# Nanobody substitutions against a Bacteroidota helix-turn-helix transcriptional regulator

Target, a helix-turn-helix transcriptional regulator from Bacteroidota: MQQENSEELSEREREVLQKIALGKTNKEVANELFISTHTVISHRKNITRKLGIKTVSGLTVYAILNQIISMEDIS

Starting nanobody, the first template, numbered sequentially from its first residue: QVQLVESGGGLVQAGDSLRLSCAASGRIGDDAIIAWFRQAPGKEREFVAAILWSDGLTYYADSVRGRFTISKDNAKNTVNLRMNSLKSEDTAIYYCAALQASSDDDDEGSKRKLYWGQGTQVTVSS

Predicted structure:
């Protein structure tokens, strides 16, 4: 099955995904990206919808698979 | 905290099969991700396969899909990687890894750490 990219993550969505894959809370993500927690939650919903992945653990594996997080960034 | 020990590596011929095992000592959390990574000489460590501890969902890198199978054994606290149809490009040190919440983090931050085994060498000759 091929999925072409009309549902690719936006640059902002990739930044949000990176931080949730590292285990950051909505508040931490919001503070680091200078956005509201409401906006973080909206990005998470879009990420879940676009990727078809419902769990944080699944999103974390996706981030590793797609090199969105580096092994050195996990601490 | 968890400690991981890989076993099952060796020298095999192209087309052979091999089974790696990762034994975990210590706690594997319900939200843990157990994964295999590999590093070939001169290359960066790359993701191979993962299994979610709670529900057993599996994920594979495209280069191994259909040839490798990751599985877990809850009774033995192990994760296995069955590698079929091995190719010379599969030659690498294979590392077991666990991603789970750190037991040292009491602030409810739920930060995850990536724990690594020491690795097991797989060499595929043509």
């Amino acid at each position: 099955m091929q999925q072409e990219n009309s549902e690719e993550l936006s640059e902002r969505e990739r930044e949000v995904l990176q931080k949730i894959a590292l285990g950051k809370t909505n508040k931490e993500v919001a503070n680091e990206l200078f956005i509201s927690t409401h906006t973080v939650i909206s990005h998470r919903k879009n990420i879940t919808r676009k990727l078809g992945i419902k769990t944080v653990s699944g999103l974390t594996v996706y981030a590793i698979l797609n090199q969105i997080i580096s092994m050195e960034d996990i601490s | 905290q968890v400690q991981l020990v890989e076993s099952g590596g060796g020298l095999v011929q192209a087309g052979d099969s091999l089974r790696l095992s990762c034994a975990a000592s210590g706690r594997i959390g319900d939200d843990a991700i157990i994964a295999w990574f590999r590093q070939a000489p001169g290359k960066e460590r790359e993701f191979v396969a993962a299994i979610l501890w709670s529900d057993g969902l599996t994920y594979y890198a495209d280069s191994v899909r259909g040839r490798f199978t990751i599985s877990k054994d809850n009774a033995k606290n192990t994760v296995n990687l069955r590698m079929n149809s091995l190719k010379s490009e599969d030659t690498a040190i294979y590392y077991c890894a666990a991603l789970q919440a750190s037991s040292d983090d009491d602030d409810e931050g739920s930060k995850r750490k990536l724990y690594w085994g020491q690795g097991t060498q797989v060499t595929v000759s043509s």

Structures and binding changes on this page are all computed predictions; none has been measured.

## Trial 1: L99G/S110G/R112K

Annotation for L99G/S110G/R112K: predicted to be strongly affinity-reducing, so the template stays as it was. All three positions are in CDR3. In the template, Leu99 packs against target Ile74, Ser110 sits loosely near target Gly23, and Arg112 hydrogen-bonds to target Thr60. The variant gives no reliable predicted pose, so its new contacts can't be read. Glycine has no side chain to replace leucine's greasy contact, which may contribute, but the trial can't divide the loss among the three substitutions.

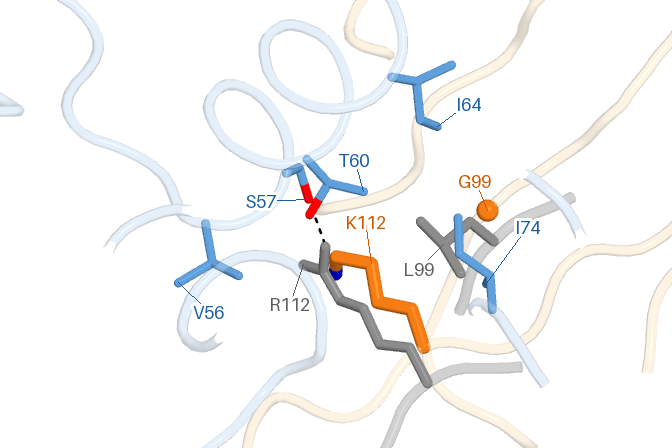
L99G and R112K in close-up, with the old side chains gray, the new ones orange, and target residues Val56, Ser57, Thr60, Ile64 and Ile74 blue. These views use one predicted model apiece and draw its polar contacts as dashes; the text follows the consensus of the predictions, so the two can differ.

## Trial 2: D105T/G109A/L114A

Our model estimates that D105T/G109A/L114A boosts binding by a large margin, and all three substitutions are carried into the template. They too lie in CDR3. Residue 105 has no steady target contact before or after, and residue 109 gives up only a loose approach to target Gly23. Leu114 packs on target Met71 and Ile74; Ala114 merely grazes them and target Ser75. In the framework, Phe47 also loses its packing on target Ile64. The contacts therefore shrink while the prediction improves, and they don't explain the gain. No single substitution can be credited.

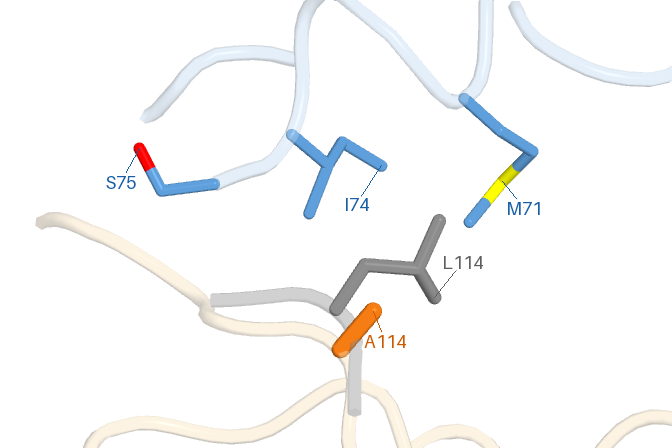
L114A in close-up, with target residues Met71, Ile74 and Ser75.

## Trial 3: L52D/K111P

For the L52D/K111P variant, predicted affinity relative to the template falls far, and neither substitution is kept. Leu52, in CDR2, packs on target Ser57; Asp52 only comes loosely near target Thr55. In CDR3, Lys111 lies near target Leu22 and Gly23, and Pro111 stays near Gly23 alone. Elsewhere, Ile33 stops packing on target Thr60 and Arg112 loses its hydrogen bond to that residue, though Leu57, Tyr59 and Ala109 of the binder pick up new packing. Putting a charge where a greasy side chain sat is a plausible part of the cost, but the loss of Lys111 is mixed in with it.

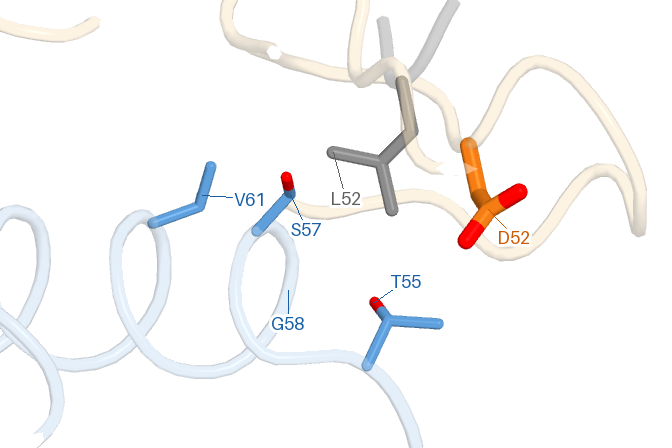
L52D in close-up, with target residues Thr55, Ser57, Gly58 and Val61.

## Trial 4: R112P

The R112P mutation is predicted to compromise affinity for the target severely, and the template is unchanged. Arg112, in CDR3, hydrogen-bonds to target Ser57 and Thr60. Pro112 packs on target Leu22 and Gly23 instead. This is a single substitution, so the loss belongs to position 112. A likely reason is that proline's side chain can't form the polar contacts that arginine makes.

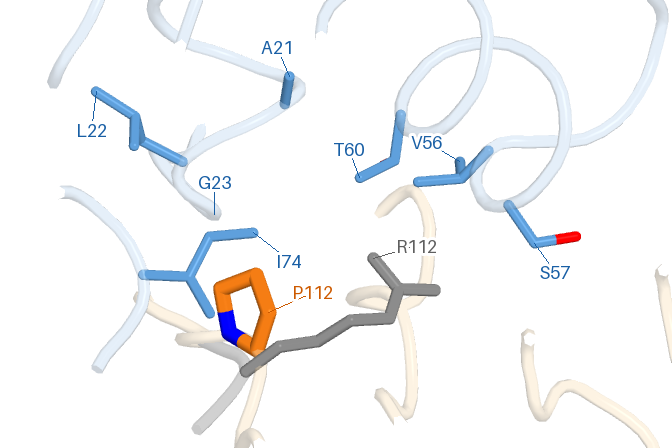
R112P in close-up, with target residues Ala21, Leu22, Gly23, Val56, Ser57, Thr60 and Ile74.

## Trial 5: K113R

Carrying K113R, the binder is expected to attach to the target less firmly, and the template stays. Lys113, in CDR3, sits loosely beside target Ile74 and Ser75, and Arg113 does the same. The positive charge is kept, and framework residues Phe37 and Phe47 even gain packing on target Ile64. Nothing in these contacts accounts for the loss; the prediction simply prefers lysine here.

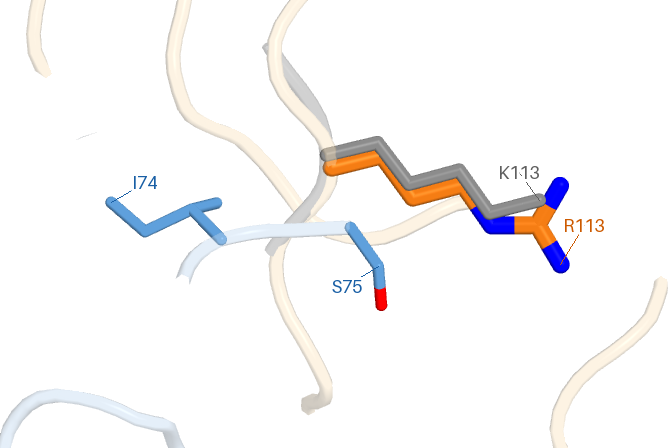
K113R in close-up, with target residues Ile74 and Ser75.

## Trial 6: E108D

Annotation for E108D: predicted to be strongly affinity-reducing, and Glu108 remains in the template. This CDR3 residue has no steady target contact at this stage, as either glutamate or aspartate. The variant also gains packing from Phe37 and Phe47 on target Ile64 and from Leu99 on target Ile74. Both residues are negatively charged, aspartate being the shorter, and the contacts leave the large drop unexplained.

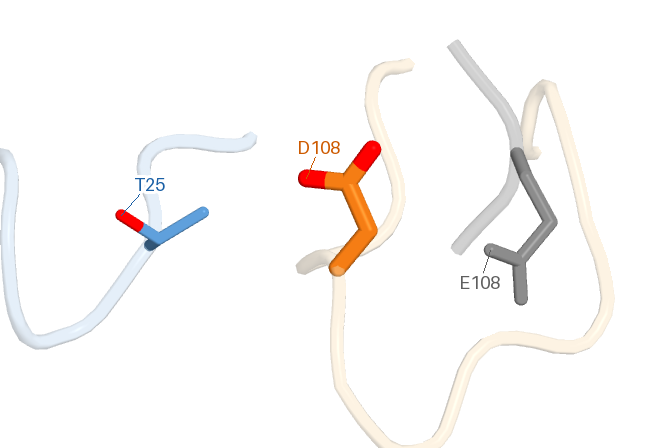
E108D in close-up, the old binder laid onto the new pose, with target residue Thr25.

## Trial 7: S110D/K111A

Our model estimates that S110D/K111A greatly diminishes binding, and the template is kept. Both residues are in CDR3. Ser110 and its replacement Asp110 each lie loosely near target Gly23. Lys111 sits near target Leu22 and Gly23, while Ala111 reaches only Gly23. Phe47 and Leu99 gain packing on target Ile64 and Ile74, without rescuing the prediction. The pair removes a positive charge and adds a negative one, which may suit this patch poorly, but the two effects can't be separated.

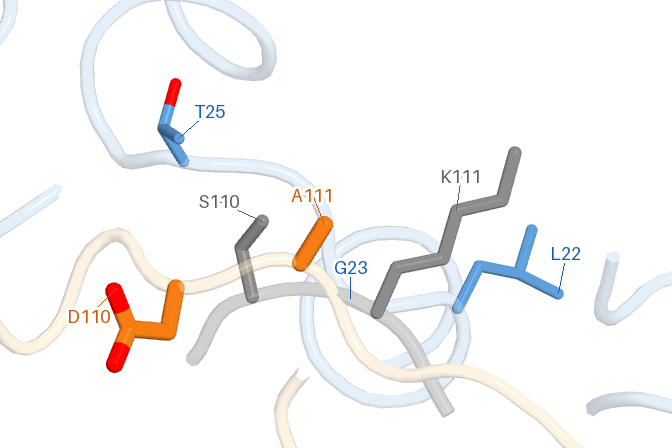
S110D and K111A in close-up, with target residues Leu22, Gly23 and Thr25.

## Trial 8: I33L/S110H/R112V

For the I33L/S110H/R112V variant, predicted affinity relative to the template falls far, and none of the three is kept. In CDR1, Ile33 packs on target Ser57, Thr60 and Val61; Leu33 keeps only Ser57 and Val61. In CDR3, His110 gains packing on target Val56, while Val112 packs on target Val56 and Thr60 in place of arginine's hydrogen bonds to Ser57 and Thr60. Ala50 and Leu52 in CDR2 also lose their packing, and binder Glu44 ends up close to target Glu72, a like charge. Losing arginine's polar contacts is a probable factor, though not an isolated one.

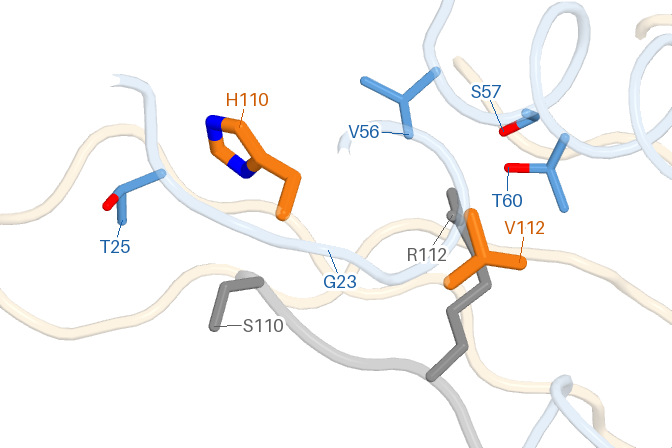
S110H and R112V in close-up, with target residues Gly23, Thr25, Val56, Ser57 and Thr60.

## Trial 9: L52F

The L52F mutation is predicted to compromise affinity for the target severely, so Leu52 stays. This CDR2 leucine packs on target Ser57. With phenylalanine the model settles on no dependable pose, so the new contacts are unknown. Both side chains are hydrophobic, so greasiness alone isn't enough; the larger aromatic ring may be too bulky for the space.

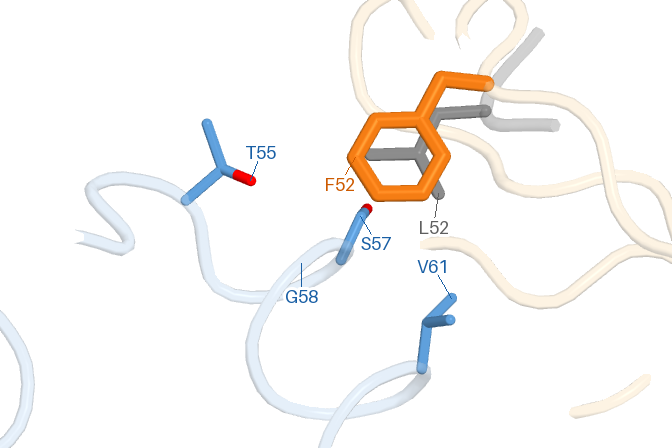
L52F in close-up, with target residues Thr55, Ser57, Gly58 and Val61.

## Trial 10: S102V/S103G

Carrying S102V/S103G, the binder is expected to attach to the target more firmly, and both substitutions join the template. Neither CDR3 position has a steady target contact before or after. The changes appear elsewhere: Phe37 packs on target Ile64, Ala109 packs on target Thr25, and the backbone of Glu108 hydrogen-bonds to target Arg44. Arg112 keeps its hydrogen bond to target Ser57 but loses the one to Thr60. The pair may act indirectly, through the loop, but its two members aren't tested apart.

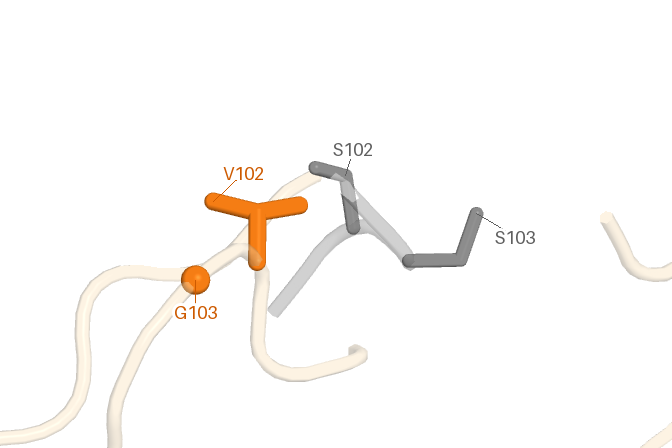
S102V and S103G in close-up, with no target residue near enough to be drawn.

## Trial 11: S110I

Annotation for S110I: predicted to be affinity-enhancing, and Ile110 enters the template. Ser110, in CDR3, only skims target Gly23 and Val56, whereas Ile110 packs on Val56. The side chain of Glu108 now hydrogen-bonds to the side chain of target Asn26 rather than to its backbone, and gives up packing on target Thr25. Asp31 loses a backbone hydrogen bond to target Ser57. The most direct reading is that a hydrophobic side chain suits target Val56 better than a small polar one.

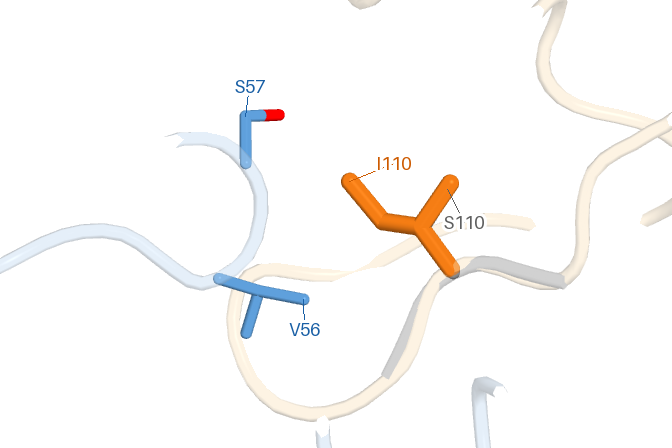
S110I in close-up, with target residues Val56 and Ser57.

## Trial 12: I33N/Y59G/I110L

Our model estimates that I33N/Y59G/I110L greatly diminishes binding, and the template stays. Ile33 (CDR1) packs on target Ser57, Thr60 and Val61, Tyr59 (CDR2) on target Val61, and Ile110 (CDR3) on target Val56. No trustworthy pose emerges for the variant. Asn33 is polar and Gly59 has no side chain, so both probably weaken the greasy contact with Val61. I110L is the milder swap chemically, but its own effect is hidden.

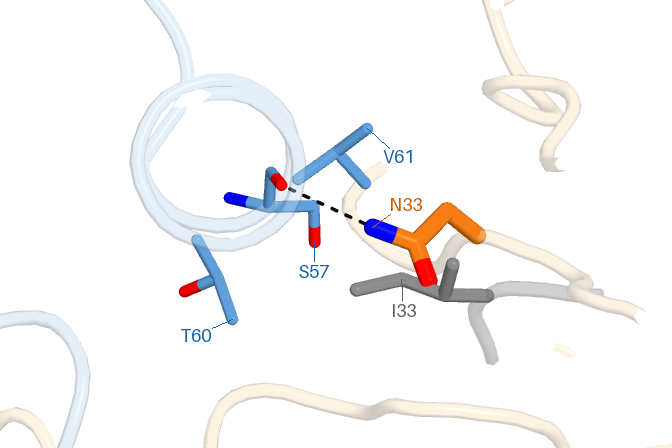
I33N in close-up, with target residues Ser57, Thr60 and Val61.

## Trial 13: D31E

For the D31E variant, predicted affinity relative to the template stays about level, and the template keeps Asp31. This CDR1 residue sits loosely near target Ser57, and so does Glu31. Glu108 shifts its hydrogen bond from the side chain of target Asn26 to its backbone and packs on target Thr25. Both residues at 31 are negatively charged and the contact is slight, which fits the small effect.

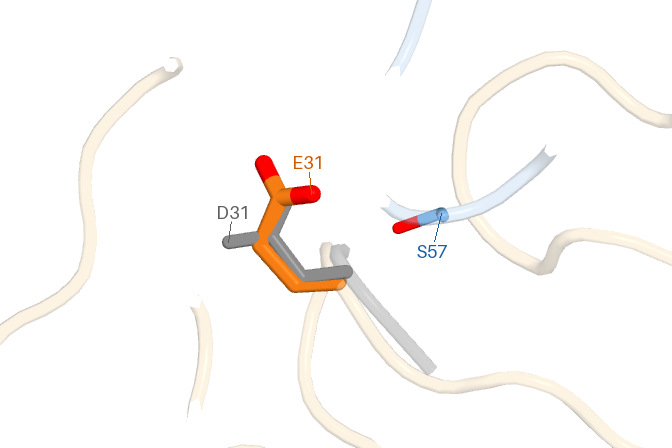
D31E in close-up, with target residue Ser57.

## Trial 14: Y59L/I110Y/K113L

The Y59L/I110Y/K113L mutation is predicted to compromise affinity for the target severely, and nothing is carried forward. Leu59, in CDR2, packs on target Val61, Ile64 and Leu65, more than Tyr59's contact with Val61 alone. In CDR3, Tyr110 packs on target Gly23 and leaves Val56, and Leu113 loses lysine's packing on target Ser75. The whole binder also adopts a different pose, so the loss can't be pinned on one residue. Tyrosine's bulk at 110 may be part of it.

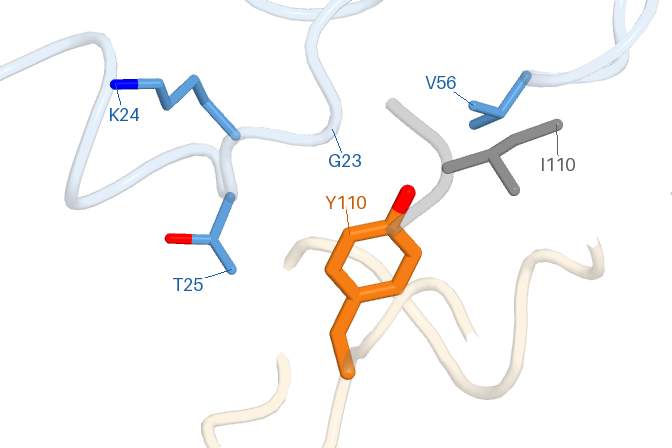
I110Y in close-up, the old binder laid onto the new pose, with target residues Gly23, Lys24, Thr25 and Val56.

## Trial 15: I33T/L99I/I110T

Carrying I33T/L99I/I110T, the binder is expected to attach to the target far less firmly, and the template is unchanged. Thr33 keeps only target Val61 of isoleucine's three partners. Ile99 packs on target Met71 but no longer on Ile74. Thr110 leaves target Val56 for a loose approach to Gly23. Lys111 also loses its contacts with Gly23, and Arg112 its hydrogen bond to Ser57. Two of the swaps put a smaller, more polar side chain in a greasy contact, a reasonable partial explanation for the combined loss.

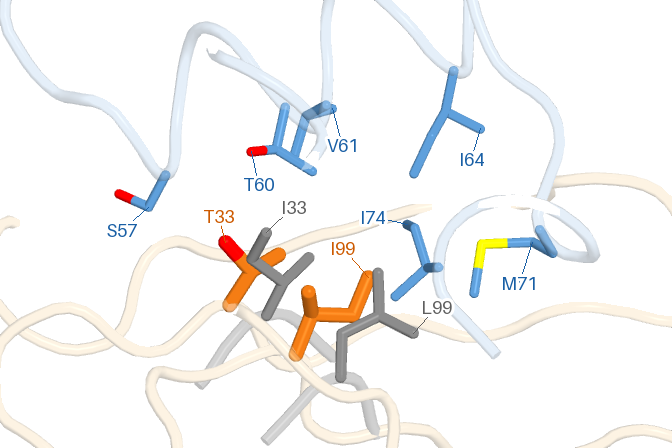
I33T and L99I in close-up, with target residues Ser57, Thr60, Val61, Ile64, Met71 and Ile74.

## Trial 16: R112M

Annotation for R112M: predicted to be strongly affinity-reducing, so Arg112 stays. In the template this CDR3 arginine hydrogen-bonds to target Ser57. With methionine no reliable pose is found, so its contacts can't be described. Methionine is long and flexible but uncharged, and can't replace arginine's hydrogen bond, which probably matters here.

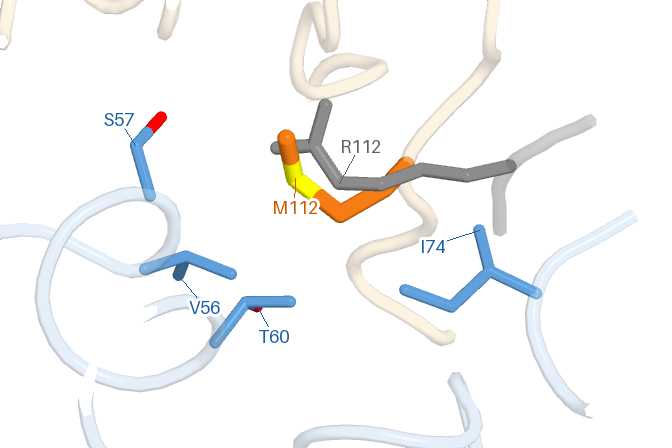
R112M in close-up, with target residues Val56, Ser57, Thr60 and Ile74.

## Trial 17: L52N

Our model estimates that L52N diminishes binding, and the template keeps Leu52. The leucine packs on target Ser57; Asn52 only brushes Ser57 and Gly58. Glu108, over in CDR3, also loses its side-chain hydrogen bond to target Asn26. A polar side chain probably gives up useful hydrophobic packing at this CDR2 position.

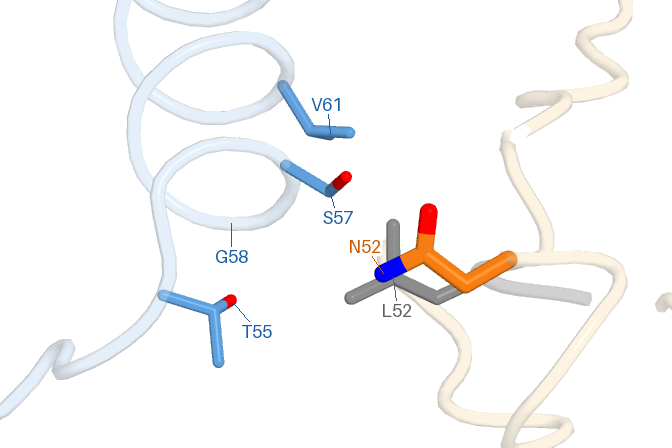
L52N in close-up, with target residues Thr55, Ser57, Gly58 and Val61.

## Trial 18: E108D/A109G

For the E108D/A109G variant, predicted affinity relative to the template stays about level, and the template is kept. Asp108 retains the hydrogen bond to target Asn26 and the backbone hydrogen bond to target Arg44, and adds packing on target Thr25 and Asn26. Gly109 loosens alanine's packing on Thr25. The preserved negative charge and polar contacts fit the level result, though opposing effects could also cancel.

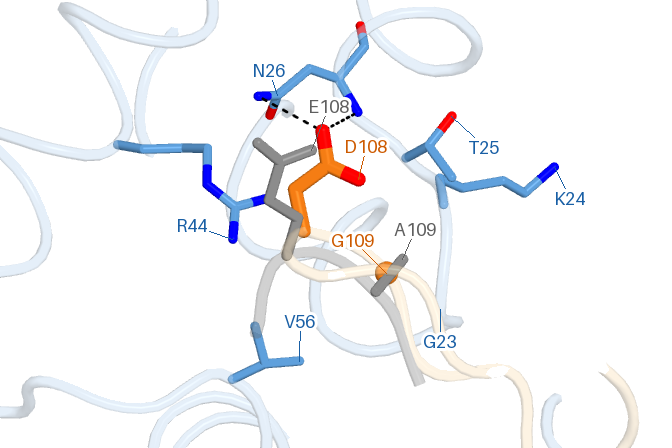
E108D and A109G in close-up, with target residues Gly23, Lys24, Thr25, Asn26, Arg44 and Val56.

## The best design

The best design is the template set in trial 11, carrying S102V/S103G/D105T/G109A/S110I/L114A. Its predicted binding is far better than the starting nanobody's.

Final nanobody: QVQLVESGGGLVQAGDSLRLSCAASGRIGDDAIIAWFRQAPGKEREFVAAILWSDGLTYYADSVRGRFTISKDNAKNTVNLRMNSLKSEDTAIYYCAALQAVGDTDDEAIKRKAYWGQGTQVTVSS

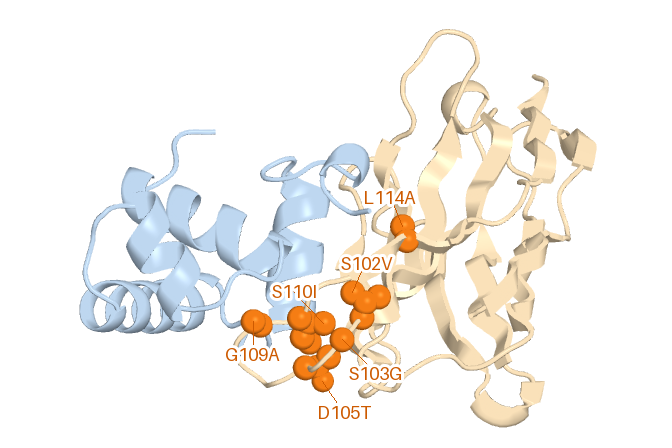
The whole final complex, target pale blue and binder pale orange, with the side chains that differ from the start as orange spheres.

## What this target wants from a binder

The predictions favor a greasy core framed by polar contacts. Ile33, Ala50 and Tyr59 meet target Val61, while Phe37, Phe47, Leu99 and Trp116 cover the stretch from Val61 to Ile74. The framework residues and Ala50 are never varied, so their importance is inferred from contacts alone. Changes at 33, 59 and 99 appear only in losing combinations; keeping the original residues is the cautious choice.

Position 52 favors leucine: phenylalanine and asparagine each lose alone, and aspartate loses alongside K111P. Position 110 favors isoleucine over serine, with target Val56 as its partner. Other residues there fail only in company, so they aren't individually ruled out.

Position 112 calls for arginine. Proline and methionine each cost a great deal alone, and lysine and valine sit in losing groups. Lysine is preferred to arginine at 113, for reasons the contacts don't show. Lys111 is worth keeping near target Gly23 and Glu28, where it forms a salt bridge with Glu28 in the final model, though its replacements were never tested alone.

An acid suits position 108, facing target Asn26, but the verdict on aspartate depends on context: it loses heavily in an earlier template and holds level later, paired with A109G. Position 31 accepts either acid.

Finally, CDR3 residues that touch nothing still deserve attention. S102V/S103G helps as a pair and D105T/G109A/L114A as a trio, with individual credit unresolved. What to avoid is clearer: polar or bulkier aromatic side chains at 52, and anything that gives up the arginine at 112.